User: The target is chromosome replication initiation inhibitor protein: MRAGFKKINTFLMVVETGSFEEAAKRLYITPSAVSLRLSSLENEVGEKLILRRRPCVPTAKGEIFYQYALALREVKLQLDNAFNSKAADDK

The starting binder is a nanobody: EVQLVESGGGVVQPGRSLRLSCAASGFTLSSYSMHWVRQAPGKGLEWIGNILPFGITSYNPSLKSLVTISRDDSTNTLYLQMNSLRAEDTAIYYCARTSRYSRITGSYYFSYWGKGTLVTVSS

The two are predicted to dock like this:
């Protein structure tokens, strides 16, 4: 799987808001960009991950993917905190 | 069929330690975000903490030094270790599997709950 964190984070936002439009707002991108990122992620995984309905919900495979994506986001946050010690003051 | 069964509750004296168990069936425990939550008499639900895939844990800051969440993948069992128990720790303790976090409400959706195990801290 070659998916970058950007696509995984987009998936997380869609699941956690239940809405492509709300995810787009929170990510500061268009709903079309959200849709493209999710389609690209699904192609790379080889599985459908999101059911497109109101609200958007994960598929069975999407629920599994979501659980691992949560752990990845937490590790990313810990990594950022370990190296984000006063970056604003430096520049 | 997803099932969660808590055990290990009972009456304990203040200052003692207690380990609660949550036996999971119908799914692989280590592949899901699992939570411990409690409800003291007359109170709302209080989140204790969670364990994510790869064993990453987070805790309620007010309880962080008193509790430890772990799991045994070989028995598909989740644990809550509680130390230095106090009267205010008297509660029904639940394990729960979340379906997702909601950014709209700021809370977890818990799709599967155990029946709970009662812990009474009394001298």
């Amino acid at each position: 799987m070659r998916a970058g964190f950007k696509k995984i984070n987009t998936f997380l936002m869609v699941v956690e808001t239940g809405s492509f439009e709300e995810a787009a707002k929170r990510l500061y991108i268009t709903p079309s960009a959200v849709s493209l990122r999710l389609s690209s992620l699904e192609n790379e995984v080889g599985e459908k991950l999101i059911l497109r309905r109101r609200p958007c919900v994960p598929t069975a495979k999407g629920e599994i993917f979501y659980q691992y994506a949560l752990a990845l986001r937490e590790v990313k946050l810990q990594l950022d905190n370990a190296f984000n010690s006063k970056a604003a003051d430096d520049k | 069929e997803v099932q969660l069964v808590e055990s290990g509750g009972g009456v304990v004296q203040p200052g003692r330690s207690l380990r609660l168990s949550c036996a999971a069936s119908g799914f692989t425990l280590s592949s899901y975000s699992m939570h411990w939550v409690r409800q003291a008499p007359g109170k709302g639900l209080e989140w204790i903490g969670n364990i994510l895939p790869f064993g990453i844990t987070s805790y309620n800051p007010s309880l962080k030094s008193l509790v430890t969440i772990s799991r045994d993948d070989s028995t598909n069992t989740l644990y809550l270790q509680m130390n230095s128990l106090r009267a205010e720790d008297t509660a029904i303790y639940y394990c729960a599997r979340t379906s997702r976090y909601s950014r709209i409400t700021g809370s977890y959706y818990f799709s599967y709950w155990g029946k709970g195990t009662l812990v009474t801290v009394s001298s």

Where does it sit?

Reply: On a mostly helical surface, spanning target Glu63 to Gln78 and a neighboring patch around target Glu16. Numbering is sequential along each chain, not by an antibody scheme. All structures and binding effects here are computed rather than measured, and may be mistaken.

User: Each candidate edits the parent, the best binder so far. Does p.Ser33Ala with p.Phe54Leu, p.Tyr101Ile and p.Arg103Pro enhance binding?

Reply: No, it reduces predicted binding. In the parent, Ser33 hydrogen-bonds to target Gln67, Phe54 rests on target Tyr68 and Ala71, and Tyr101 and Arg103 meet target Glu16, the arginine through a salt bridge. The candidate has no reliable pose, so the cause is unclear.

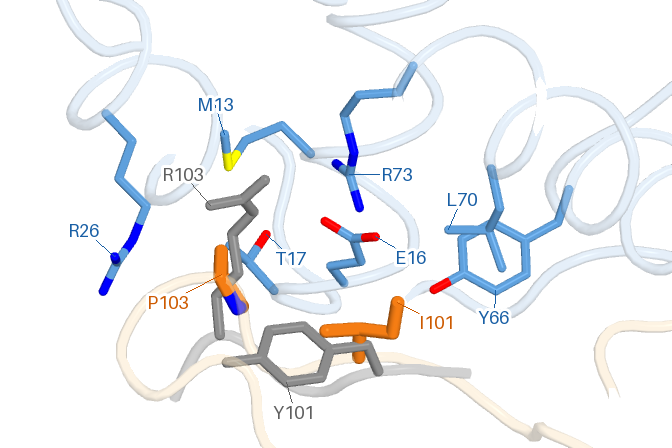
Edits p.Arg103Pro and p.Tyr101Ile near target Glu16 and Tyr66, with old side chains gray, new ones orange and target residues blue. Only one of the repeated predictions is pictured each time, with dashes for its possible hydrogen bonds; some don't hold up in repeat predictions, and the text doesn't count them.

User: Which direction does binding move with p.Ser33Trp, p.Pro53Tyr and p.Arg97Tyr?

Reply: Sharply downward, in the prediction. Binder Ser33 and Pro53 lie against target Gln67, while binder Arg97 grazes target Glu63. Larger rings may crowd the helix, but no dependable pose confirms that.

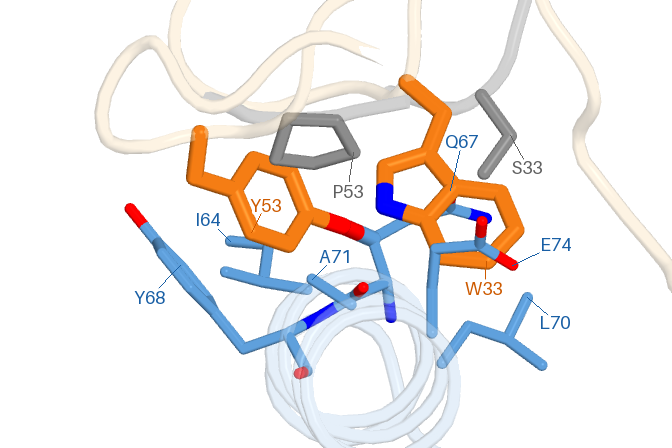
Edits p.Pro53Tyr and p.Ser33Trp near target Gln67, Tyr68 and Ala71.

User: Is p.Ser33Phe deleterious to binding?

Reply: No, it is predicted to be advantageous, and this becomes the parent. Binder residue 33 keeps its backbone hydrogen bond to target Gln67 and trades the side-chain bond for packing against target Leu70 and Ala71. Covering that nonpolar patch may help. Elsewhere, binder Arg100 gains a salt bridge to target Glu63, while binder Ile56 loses its contacts.

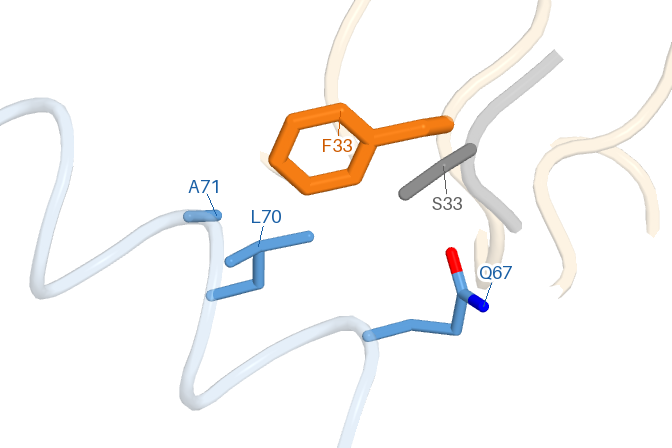
Edit p.Ser33Phe beside target Gln67, Leu70 and Ala71.

User: Classify p.Arg103Tyr as affinity-enhancing, affinity-reducing or neutral.

Reply: Affinity-reducing, as modelled. The tyrosine touches target Met13 and hydrogen-bonds to target Arg73, but the salt bridge and backbone bond to target Glu16 disappear. That loss probably outweighs relief from the like charge of target Arg73.

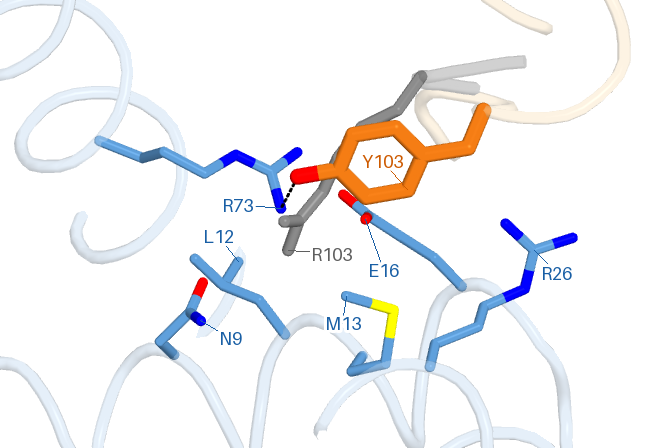
Edit p.Arg103Tyr among target Met13, Glu16 and Arg73.

User: True or false: p.Phe54Tyr would boost affinity.

Reply: False; predicted affinity falls steeply. Binder Phe54 nestles against target Tyr68, Ala71 and Leu72, whereas the candidate cannot be placed reliably. Only a hydroxyl is added, suggesting that this nonpolar spot lacks room or a partner for it.

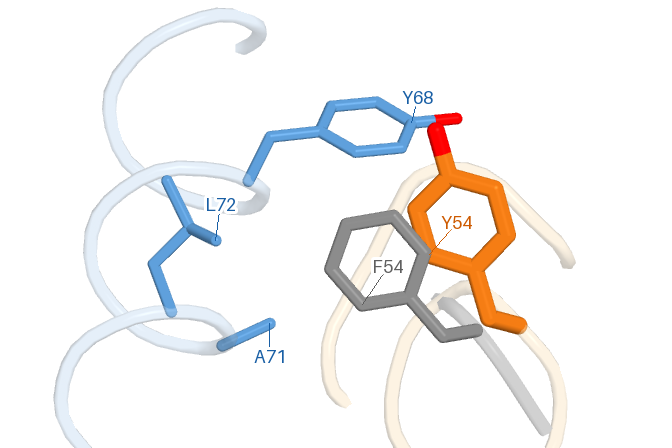
Edit p.Phe54Tyr beside target Tyr68, Ala71 and Leu72.

User: After p.Ser31Asp, p.Phe33Ser, p.Thr98Ala and p.Tyr108Trp, does the binder bind more or less avidly?

Reply: Far more avidly, by prediction, and all four carry forward. Binder Trp108 reaches target Leu70, where the tyrosine made no steady contact, and restored Ser33 regains its side-chain bond to target Gln67. Binder Asp31 and Ala98 preserve the bonds to target Tyr68 and Gln67, respectively. Binder Ile56 returns to the helix, though Arg100 loses its salt bridge. Tryptophan may cover the leucine while serine satisfies the glutamine, but no single edit can take the credit.

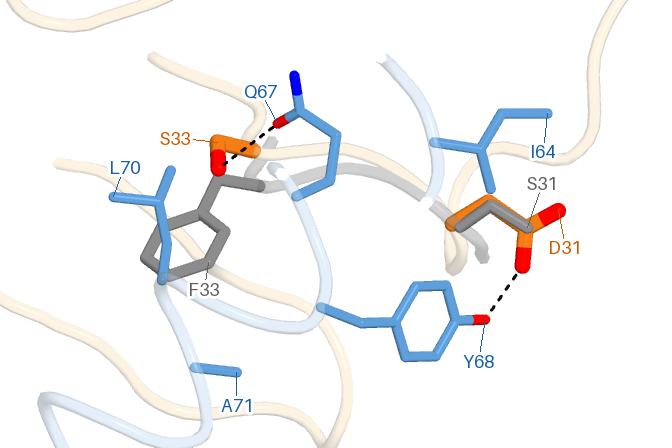
Edits p.Phe33Ser and p.Ser31Asp near target Gln67, Tyr68 and Leu70.

User: Does p.Ser58Lys enhance binding?

Reply: No, predicted binding is essentially unaltered, so the parent stays. The serine skims target Glu74, and lysine forms a salt bridge with it. The cost of shedding water and ordering a flexible side chain may cancel the attraction.

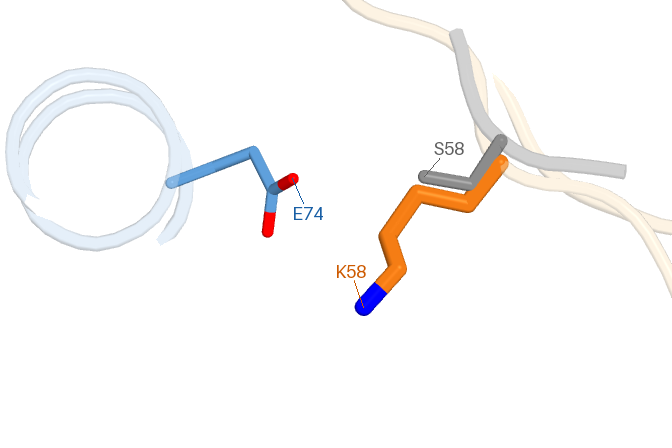
Edit p.Ser58Lys beside target Glu74.

User: Which way does binding move with p.Ile104Val?

Reply: Nowhere; the prediction stays about flat, and the edit is dropped. Both side chains lean on target Thr17, so isoleucine's extra carbon seems dispensable.

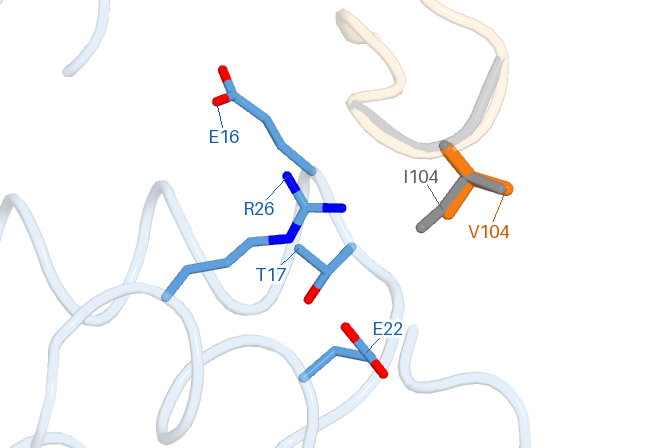
Edit p.Ile104Val near target Thr17 and Arg26.

User: Are p.Tyr32Asn, p.Ser33Asp and p.Ala98Asn together deleterious?

Reply: Yes, severely so in the prediction. All three parent residues engage target Gln67, Tyr32 by packing and the others by hydrogen bonds. No trustworthy pose emerges, so disruption around that glutamine is only an inference.

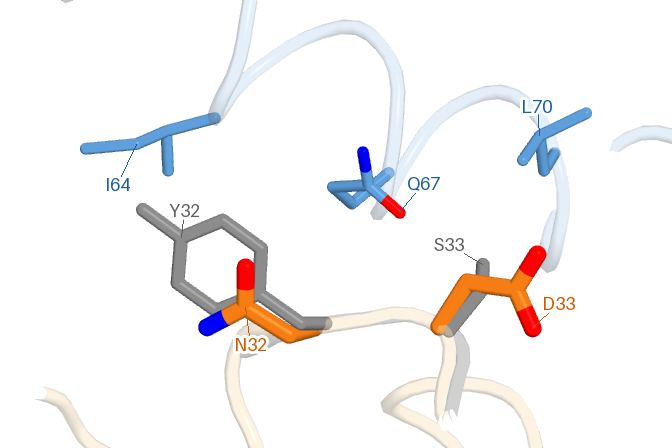
Edits p.Ser33Asp and p.Tyr32Asn laid onto the parent's pose, near target Ile64 and Gln67.

User: How would you classify p.Ser30Glu with p.Phe54Arg and p.Ser102Thr?

Reply: As strongly affinity-reducing, by computation. Binder Ser30 and Ser102 only brush target Tyr68 and Glu16, whereas binder Phe54 sits against target Tyr68 and Ala71. A charge on that patch is a plausible culprit, consistent with the tyrosine result, but the edits are mixed and the pose unresolved.

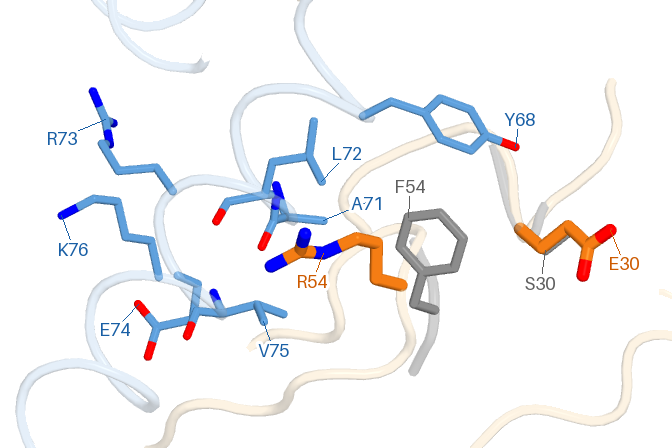
Edits p.Phe54Arg and p.Ser30Glu laid onto the parent's pose, near target Tyr68 and Ala71.

User: True or false: p.Tyr32Phe, p.Pro53Asp and p.Ser58Phe would boost affinity.

Reply: False; computed affinity drops a long way. Binder Pro53 fits against target Gln67, Tyr68 and Ala71, where aspartate might bury a charge. Without a credible pose, the edits beside target Gln67 and Glu74 remain suspects too.

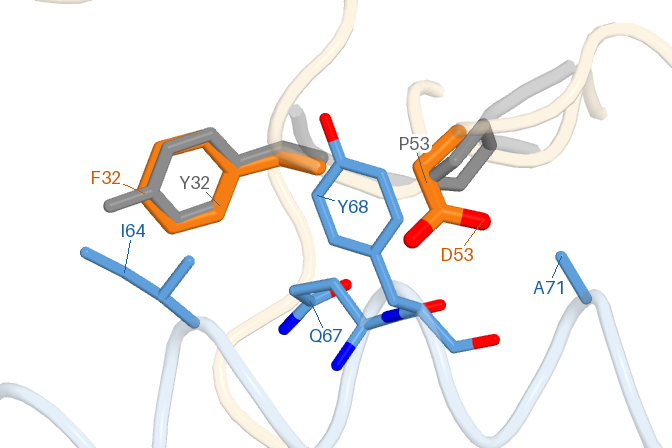
Edits p.Pro53Asp and p.Tyr32Phe laid onto the parent's pose, near target Gln67 and Tyr68.

User: After p.Ile104Asn, is binding more or less avid?

Reply: Apparently neither; modelled binding looks unchanged, and the parent stays. Packing against target Thr17 gives way to a hydrogen bond with its backbone, perhaps an even trade. Binder Arg103 also meets the like-charged target Arg26.

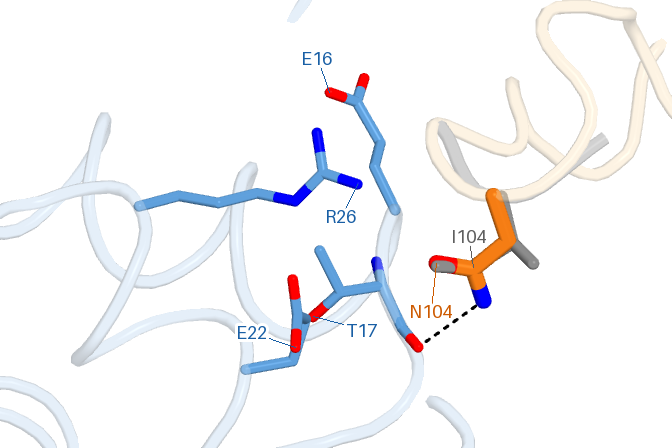
Edit p.Ile104Asn near target Thr17 and Arg26.

User: Does combining p.Ile56Trp, p.Ala98Asn and p.Tyr101Glu enhance binding?

Reply: No, it greatly reduces predicted binding. Binder Ile56 lies along target Ala71, Glu74 and Val75, binder Ala98 bonds to target Gln67, and binder Tyr101 touches target Glu16. Added bulk or repulsion between glutamates could be responsible, but the new pose is too uncertain to tell.

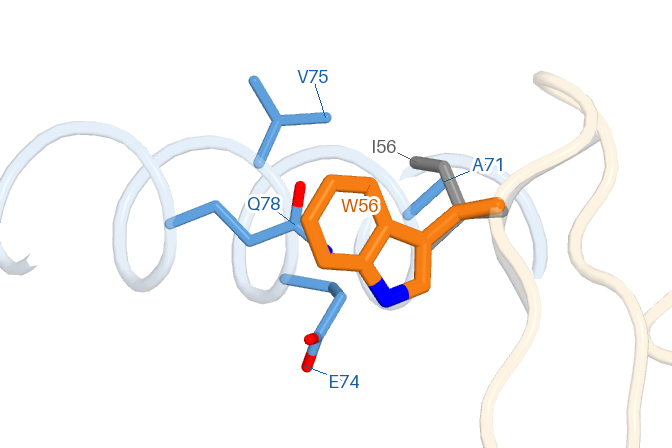
Edit p.Ile56Trp laid onto the parent's pose, near target Ala71, Glu74 and Val75.

User: Where does binding go with p.Ser33Tyr, p.Ser99Thr and p.Ile104Asp?

Reply: Far downward, as predicted. Binder Tyr33 hydrogen-bonds to the backbone of target Leu70 and Ala71, and binder Asp104 swaps target Thr17 for a salt bridge with target Arg26. However, target Gln67 loses its bonds to the binder's Ser33 side chain and residue 99 backbone, and binder Ile56 lifts away. Because p.Ser33Phe helped despite sharing some of these losses, the contacts explain this only partly.

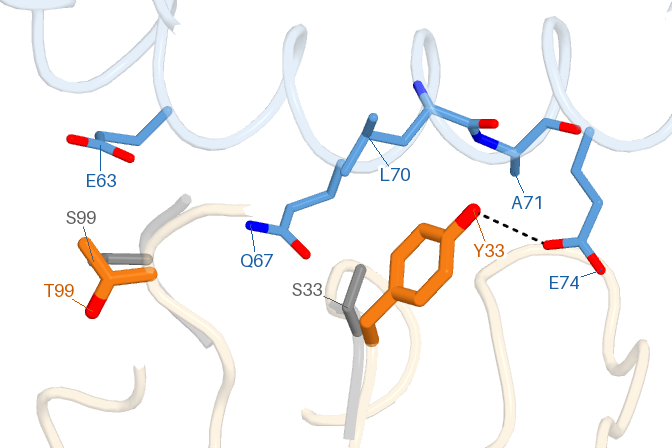
Edits p.Ser33Tyr and p.Ser99Thr near target Glu63, Gln67 and Leu70.

User: Is p.Ser58Lys with p.Arg100Tyr and p.Tyr109Val deleterious?

Reply: No, the prediction is favorable, and this becomes the parent. Binder Tyr100 keeps arginine's contacts with target Val15 and Tyr66 and adds target Pro58, a nonpolar cluster that plausibly suits a ring. Binder Lys58 pairs with target Glu74, and binder Ser99 gains a hydrogen bond to target Glu63. Binder residue 109 makes no lasting contact either way. Lysine alone was neutral, which hints at the other edits without separating them.

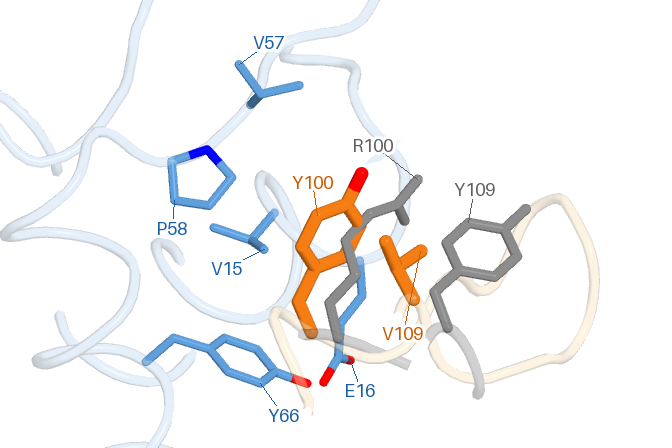
Edits p.Arg100Tyr and p.Tyr109Val, with target Val15, Pro58 and Tyr66.

User: Is p.Arg103Lys affinity-enhancing, affinity-reducing or neutral?

Reply: Neutral, as computed, so arginine stays. Lysine retains the packing against target Met13 and both the salt bridge and backbone bond to target Glu16. Either long, positive side chain seems to serve.

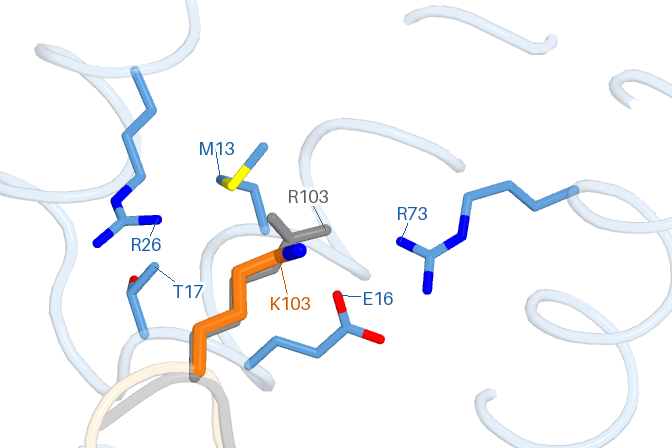
Edit p.Arg103Lys among target Met13, Glu16 and Arg73.

User: True or false: p.Asp31Arg, p.Lys58Ser, p.Arg103Pro and p.Ile104Gly would raise affinity.

Reply: False; expected affinity goes down sharply. The edits remove, in order, the hydrogen bond to target Tyr68, the salt bridges to target Glu74 and Glu16, and the packing against target Thr17. Proline, which lacks an amide hydrogen, also loses the backbone bond to target Glu16. The losses probably add up.

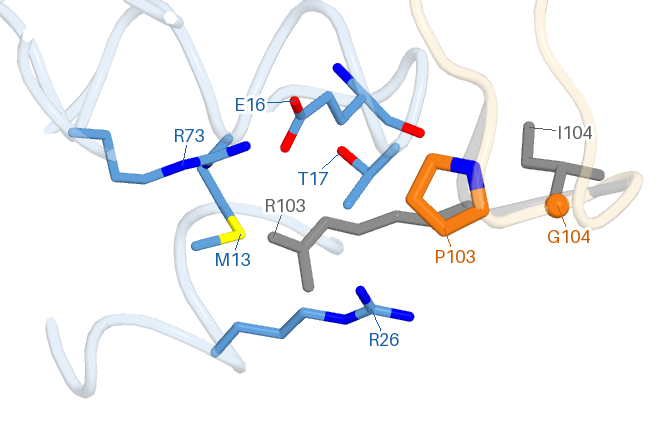
Edits p.Arg103Pro and p.Ile104Gly near target Glu16 and Thr17.

User: Which design is best overall?

Reply: The one carrying p.Ser31Asp, p.Ser58Lys, p.Thr98Ala, p.Arg100Tyr, p.Tyr108Trp and p.Tyr109Val. It is predicted to bind far better than the start, with a confidently modelled interface: EVQLVESGGGVVQPGRSLRLSCAASGFTLSDYSMHWVRQAPGKGLEWIGNILPFGITKYNPSLKSLVTISRDDSTNTLYLQMNSLRAEDTAIYYCARASYYSRITGSWVFSYWGKGTLVTVSS

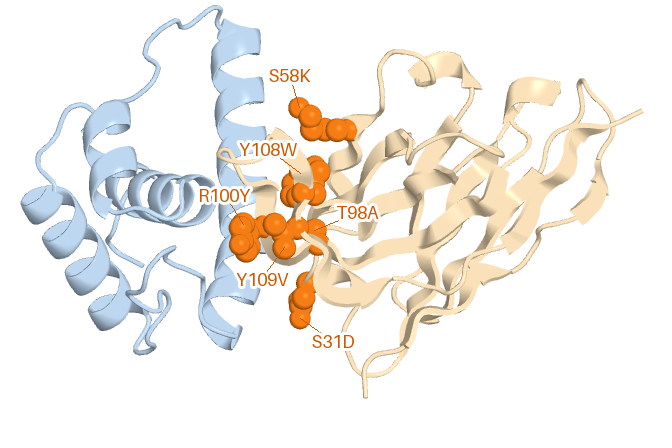
The final complex, with the target pale blue, the binder pale orange and side chains that differ from the start as orange spheres.

User: What does this target want from a binder?

Reply: The predictions favor hydrogen bonds around target Gln67, from binder Ser33 and the backbone at 98 and 99, surrounded by nonpolar packing. Binder Pro53, Phe54 and Ile56 cover the helix around target Ala71, binder Trp108 covers target Leu70, and binder Tyr100 meets target Val15, Pro58 and Tyr66. Phenylalanine at binder 33 also helps in the starting background.

They also favor arginine or lysine at binder 103, facing target Glu16. Binder 104 tolerates valine or asparagine, and a salt bridge from binder 58 adds little alone. The clearest things to avoid are a hydroxyl on binder Phe54 and tyrosine at binder 103. Charge at binder 33, 53 or 54, bulk at 53 or 56, and proline at 103 also look unfavorable, though that evidence comes only from combined edits.